The site on the tellurite resistance protein TerB from Kordia poses a problem of mixed chemistry. Its helices expose leucine, methionine and isoleucine side chains that invite hydrophobic packing, but these lie among flexible, charged lysines and beside a short loop with polar backbone groups. A binder has to accommodate all of them on one face.

Target sequence: MDVTSQTAVVFYQHLGKLFYAMALADKKIKKEEFQAMKKEIALLSLSENYTITDAEIDIEHHITSTFKILYFEKATSQACFDDFVTFKRKYESLFTPSIKKAILKIAGKILASFSNVNKSELMLLAKLSIEFKKNVD

Starting design: NNEENMTLEELRRYNLGAISDLHKLAVYWLELMAEIGSATEGDIREARRRFESIMRENAAARTRAELEAVLDRAFDLAREVFNAYMRAMAAQ

Here is the predicted structure of the unmutated complex.
Amino acid sequence: MDVTSQTAVVFYQHLGKLFYAMALADKKIKKEEFQAMKKEIALLSLSENYTITDAEIDIEHHITSTFKILYFEKATSQACFDDFVTFKRKYESLFTPSIKKAILKIAGKILASFSNVNKSELMLLAKLSIEFKKNVD
Amino acid sequence: NNEENMTLEELRRYNLGAISDLHKLAVYWLELMAEIGSATEGDIREARRRFESIMRENAAARTRAELEAVLDRAFDLAREVFNAYMRAMAAQ
């Protein structure tokens, strides 16, 4: 599948859904936690490991704007995680081994930047890791 | 994930699935640490022994309180490995 600018925007919007699901797994996010997450995402946008297209894309904007929309709409953690998994399964070619590793790494960094990782957050990381391994077969 | 309506056997089965998932995740992190020289095969073997011990405790538990404590131990072990992994990545 060719990666268009439009497809890349949808990909980064779905990363926003994933990070929202993790941040809201068991609690509301504090402003300090949201700012810490934004810093990790800004560092991500400087990394070529997360780039899926040659087009100029404001990665941080698409991730954080999606997060904010979901927050104002009071979307549930479970619905957002399920949407991400559905997207991943439809667009598996976007989720190369390198991209999967990068997503797991930044998800871990975001959760570590909050406070001591809780049970709900750990279980979501486990589910994500298992989902990413299903296509190794 | 404390469902008051679960029977003892349903909670035991839920625990087994959760412990298995956490075990796989913890081993994944240890394998990544091993790739950069911050963990050994002995560390991976020790983590497996600890999760297997927790699985045996789960099978032997006779009360809800015991099953909840077993699951807490599995989470604590997974969190211990997570924190070690994050520390190893920060040192790179």

The binder was a 92-residue helical miniprotein, so every residue numbered above 100 here belongs to the target. Its first helix lay against Leu122, Met123, Leu125, Ala126 and Ile130 and reached as far as Leu104 and Lys101. Its third helix ran from Lys119, past the loop at Val117, to Gly108 and Ala112. All structures and outcomes described here were computed, and none was confirmed by experiment. Each variant was compared with the working design, the best found up to that point.

## Glycine at 79

Arg79Gly was predicted to bind far more weakly than the starting design. Arg79, on the third helix, had hydrogen-bonded to the backbone of Val117, and the variant could not be placed reliably on the target. Glycine offers no side chain to reach the loop and also tends to destabilize helices, so either effect may have contributed.

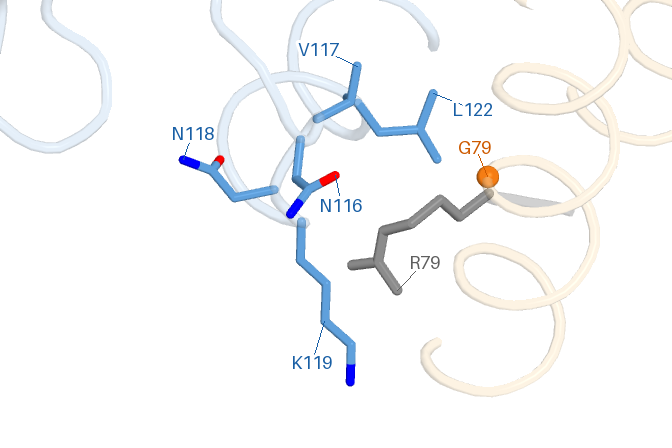
Arg79Gly near Val117, Asn118 and Lys119, with the old side chain in gray, the new residue in orange and target residues in blue. The close-ups each come from a single predicted structure, whose polar contacts are dashed; the text counts only contacts that most of the models share.

## Tyrosine at 82

Phe82Tyr scored below the working design. Phe82 had packed against Gly108, Ala112 and Val117. Tyrosine kept the packing on Ala112 and Val117 and hydrogen-bonded to the backbone of Gly108 and Ala112. These bonds may not have repaid the cost of stripping water from a hydroxyl group.

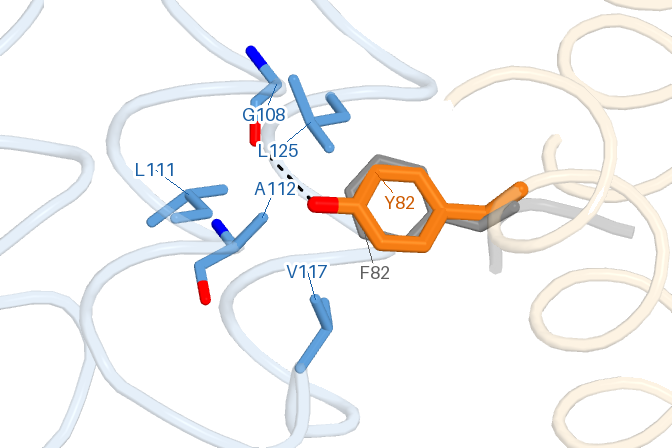
Phe82Tyr beside Gly108, Ala112 and Val117.

## Positions 25 and 75

Leu25Asp/Phe75Tyr greatly reduced predicted binding, and no dependable complex emerged. Leu25 had rested on Leu125 and Ala126, and Phe75 on Lys119, Leu122 and Met123. A carboxylate is poorly suited to the nonpolar surroundings of position 25, although its effect could not be separated from that of the tyrosine.

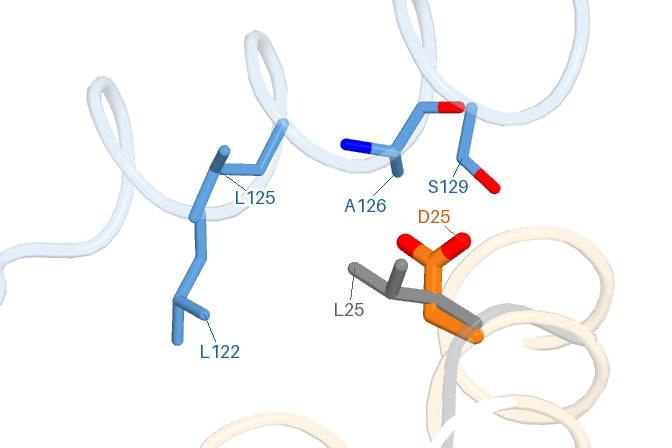
Leu25Asp near Leu122, Leu125 and Ala126, with the variant laid onto the earlier design's pose.

## Tyrosine at 22

Leu22Tyr left predicted binding essentially unchanged. Like leucine, tyrosine packed on Met123, and it added contact with Leu122 and a hydrogen bond to the Lys119 backbone. However, Phe75 lost contact with Met123 and Arg79 lost its bond to Val117. Gains and losses apparently balanced, and Leu22 was retained.

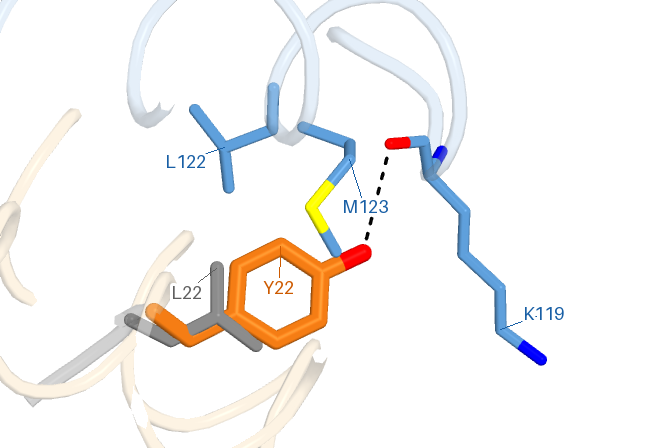
Leu22Tyr with Lys119, Leu122 and Met123.

## Glutamate at 24

Lys24Glu was predicted to be harmful. Lys24 had only grazed Lys133, whereas the glutamate packed on Ile130. An acid might seem the better neighbour for a target lysine, but no salt bridge appeared, and the contacts did not explain the decline.

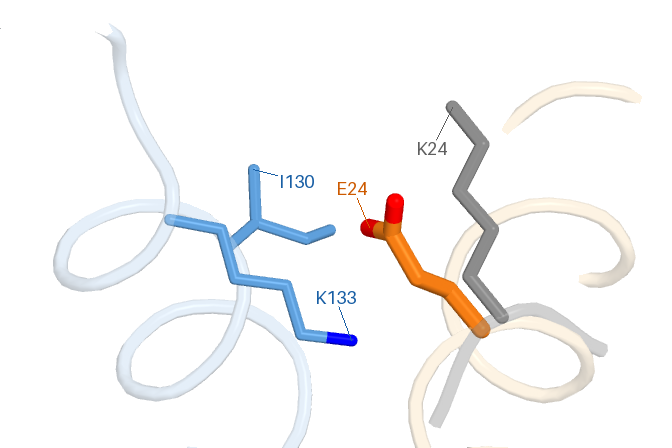
Lys24Glu near Ile130 and Lys133.

## Positions 32 and 86

Leu32Asp/Met86Phe was predicted to bind worse. Asp32 replaced leucine's packing on Lys101 with salt bridges to Lys101 and Lys105. Phe86 kept methionine's contact with Ala112 but lost Gly108. Exposed salt bridges often contribute little because water competes for both partners, and here they may not have offset the lost packing. Neither change was tested alone.

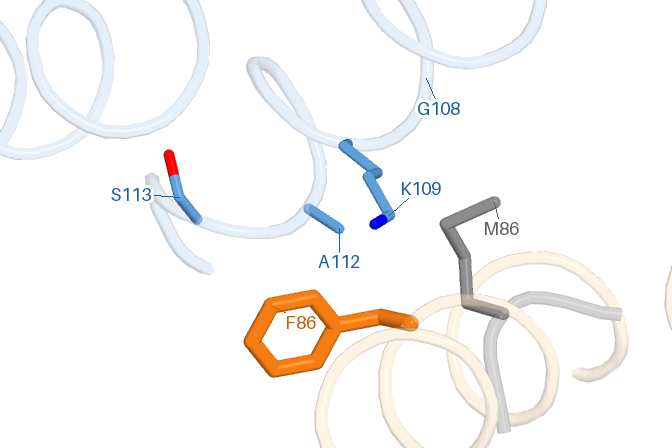
Met86Phe beside Gly108, Lys109 and Ala112.

## Positions 18 and 21

Ala18Val/Asp21Tyr scored far below the working design and yielded no trustworthy arrangement of the two chains. Ala18 had packed on Met123, and Asp21 on Ile130. Both replacements added bulk to the first helix and may have crowded it against the target.

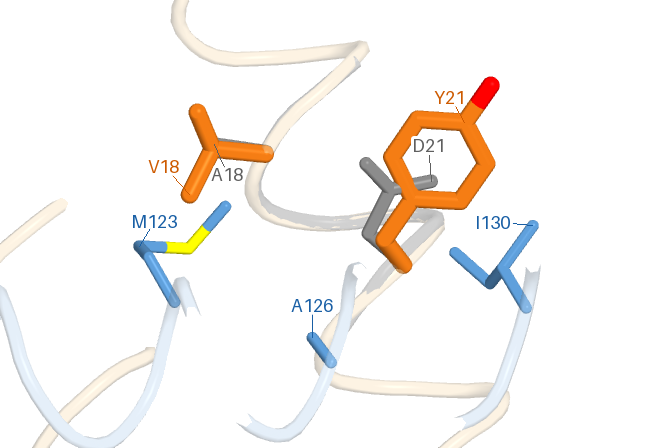
Ala18Val/Asp21Tyr near Met123, Ala126 and Ile130, with the variant laid onto the earlier design's pose.

## Tryptophan at 75

Phe75Trp was predicted to be very harmful, and the binder's placement became uncertain. Phenylalanine already touched Lys119, Leu122 and Met123, so there was plausibly no room for the larger indole ring.

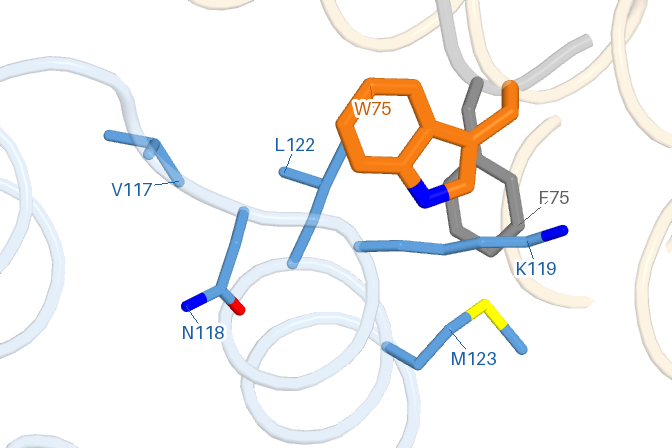
Phe75Trp among Lys119, Leu122 and Met123.

## Threonine at 75

Phe75Thr was predicted to bind much more tightly and became the working design. Threonine kept only the contact with Lys119. Nearby, Leu71 began to pack on that lysine, while Asp72 lost its salt bridge to it. The improvement despite lost contacts suggested that the aromatic ring had hindered the seating of the third helix.

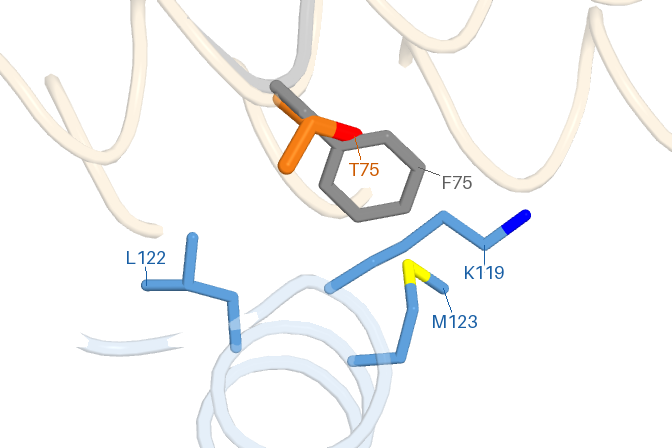
Phe75Thr beside Lys119, Leu122 and Met123.

## Positions 75 and 83

Thr75Phe/Asn83Tyr scored below the new working design. Phenylalanine regained Leu122 and Met123, the Asp72 salt bridge returned, and Leu71 left Lys119. Asn83 had scarcely reached Asn116, whereas Tyr83 hydrogen-bonded to the Val117 backbone. The result was consistent with a cost for bulk at 75, but left the tyrosine's own effect unresolved.

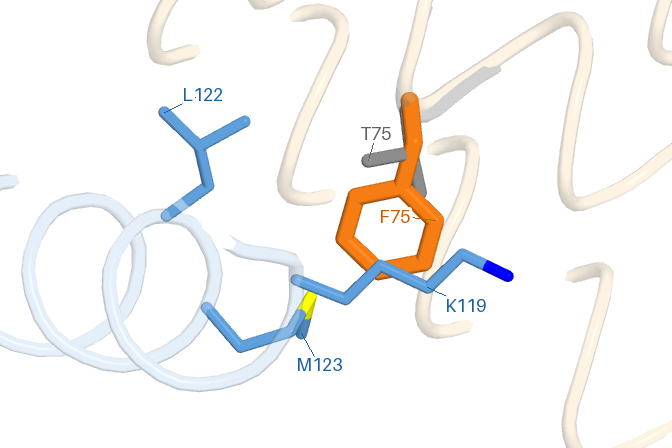
Thr75Phe beside Lys119, Leu122 and Met123.

## Isoleucine at 18

With Ala18Ile, predicted binding was sharply reduced and no credible complex was obtained. Alanine's methyl group had sat against Met123. Isoleucine is larger and branches close to the backbone, which probably made it hard to fit into that space.

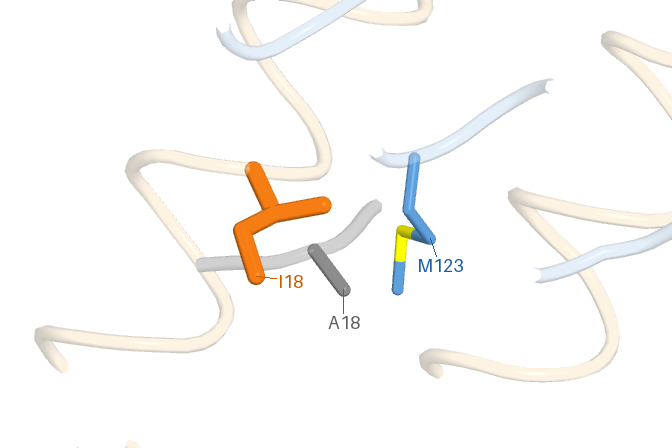
Ala18Ile facing Met123.

## Positions 18 and 82

Ala18Ile/Phe82Trp was also predicted to bind far worse, again without a reliable placement. Tryptophan enlarged the ring that had lain on Gly108, Ala112 and Val117. Since Ala18Ile alone had produced a similar result, the variant said little about tryptophan at 82.

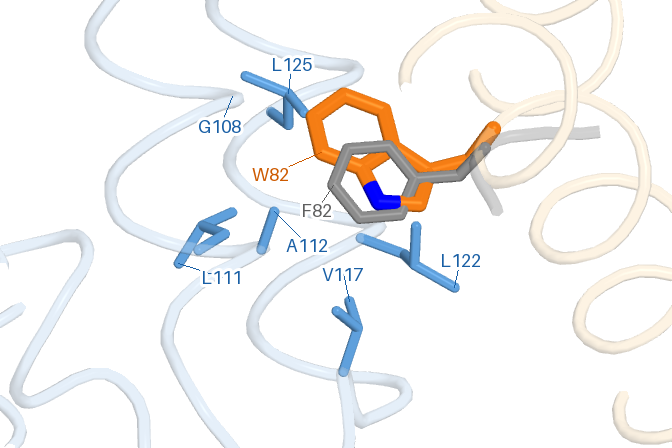
Phe82Trp near Gly108, Ala112 and Val117.

## Valine at 18

Ala18Val on its own scored far below the working design. Valine still packed on Met123, and Tyr28 gained contact with Lys133, so the contacts alone did not account for the loss. Together with the isoleucine result, it suggested that this position tolerated little added bulk or branching.

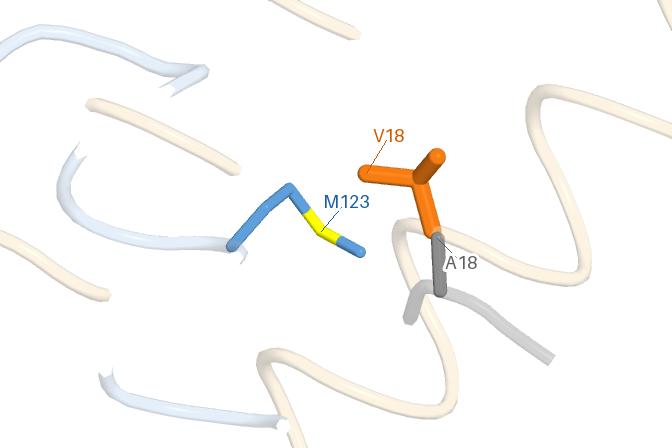
Ala18Val against Met123.

## Positions 71 and 86

Leu71Phe/Met86Ala was predicted to bind much more weakly. Phe71 packed on Met123, whereas leucine had packed on Lys119. Met86 had by now spanned Gly108, Lys109 and Ala112, but alanine merely brushed Ala112. Lost coverage at 86 and added bulk at 71 were both plausible causes, and the return of the Asp72 salt bridge did not compensate.

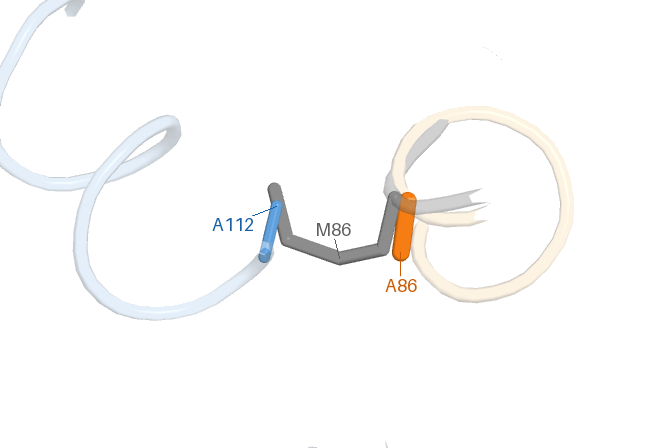
Met86Ala near Ala112, with the old binder laid onto the new pose.

## Glycine at 59

Ala59Gly was predicted to be harmless, but offered no gain and was not kept. Position 59 lay on the second helix, and neither residue made lasting contact with the target.

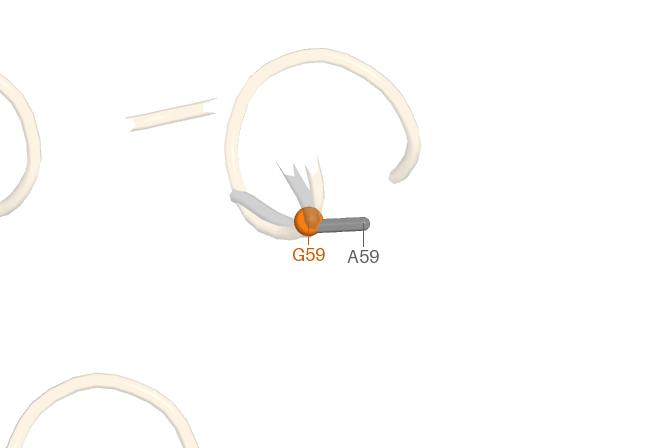
Ala59Gly, with no target residue close enough to be drawn.

## Positions 29 and 34

Trp29Leu/Ala34Glu greatly improved predicted binding, and both changes joined Thr75 in the working design. Trp29 had packed on Leu122 and Leu125, whereas leucine only skimmed Leu104. Position 34 made no steady target contact before or after. Along the first helix, Asp21 gained packing on Met123, Lys24 on Ile130 and Leu25 on Leu122. Removing the indole may have let the helix settle closer, although an indirect contribution from Glu34 could not be excluded.

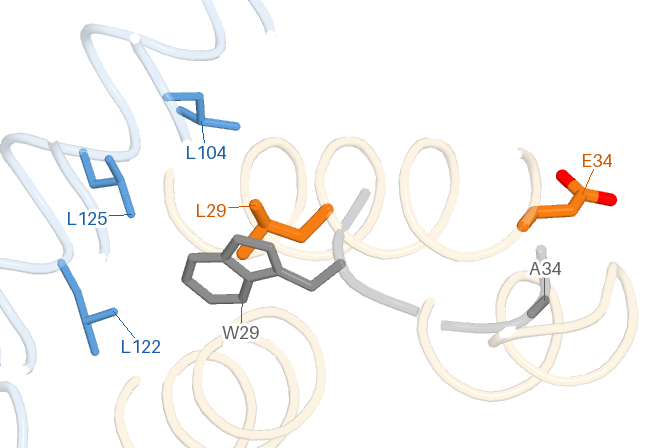
Trp29Leu/Ala34Glu with Leu104, Leu122 and Leu125.

## Positions 18 and 25

Ala18Ile/Leu25Val scored far below this working design. Ile18 packed on Met123, as alanine had. The shorter Val25 kept Leu125 and Ala126 but lost Leu122, and Arg79 no longer packed on Val117. Given the earlier results at 18, the decline could not be assigned to Val25.

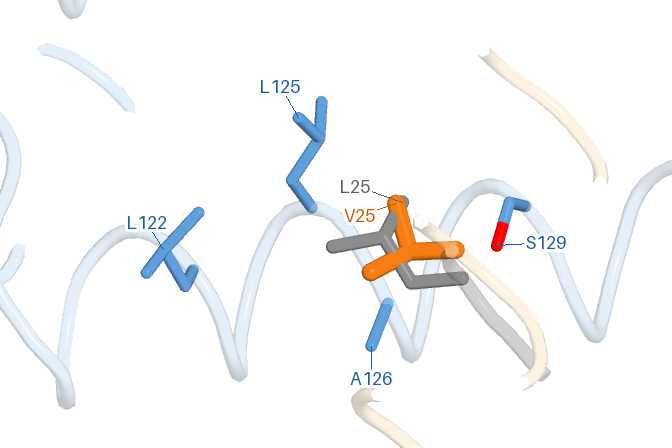
Leu25Val beside Leu122, Leu125 and Ala126.

## Positions 31 and 35

Glu31Asp/Glu35Asp made no appreciable difference to predicted binding and was not adopted. Asp35 preserved the salt bridge to Lys101, but Asp31 lost the one to Lys133, while Tyr28 gained contact with Phe132. These acids appeared to tolerate shortening, perhaps because they faced flexible lysines.

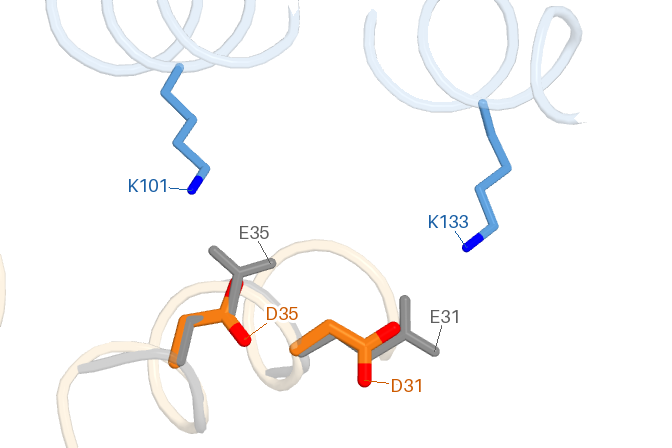
Glu31Asp/Glu35Asp near Lys101 and Lys133.

## The resulting interface

The best design overall carried Trp29Leu/Ala34Glu/Phe75Thr. It was predicted to bind far better than the start, with a confidently modelled interface.

Final design: NNEENMTLEELRRYNLGAISDLHKLAVYLLELMEEIGSATEGDIREARRRFESIMRENAAARTRAELEAVLDRATDLAREVFNAYMRAMAAQ

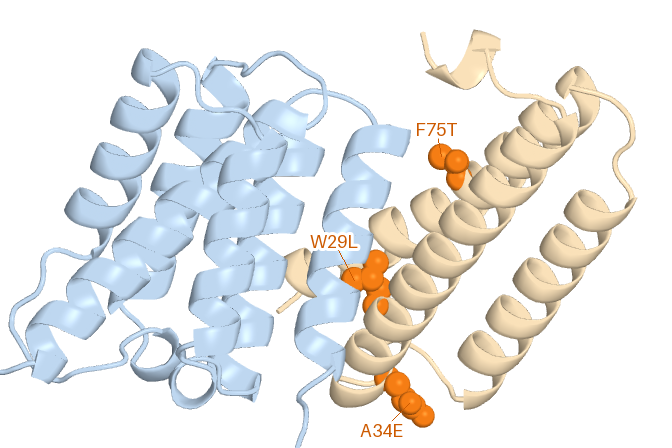
The whole final complex, with the target in pale blue, the binder in pale orange and side chains that differ from the start as orange spheres.

The predictions favored a closely fitted nonpolar centre. On the first helix, this meant a small alanine at 18 against Met123, leucine at 25 across Leu122, Leu125 and Ala126, and leucine or tyrosine at 22. On the third, it meant phenylalanine at 82 reaching Gly108, Ala112, Val117, Leu122 and Leu125, with arginine at 79 addressing the Val117 backbone and methionine at 86 covering Gly108 and Lys109. Around this centre, Tyr28 packed on Leu104, Ser129 and Lys133, and glutamates at 3, 31 and 35 paired with Lys119, Lys133 and Lys101. Support for Leu25 and Met86 came only from combined changes.

Smaller side chains were favored at 75, where threonine was preferred to aromatic rings, and probably at 29, where leucine replaced tryptophan alongside Glu34. The predictions argued against branched residues at 18, glutamate at 24, glycine at 79 and tyrosine at 82. No variant that added a hydrogen bond or salt bridge through a substituted side chain improved predicted binding, and shape appeared to matter more at this site.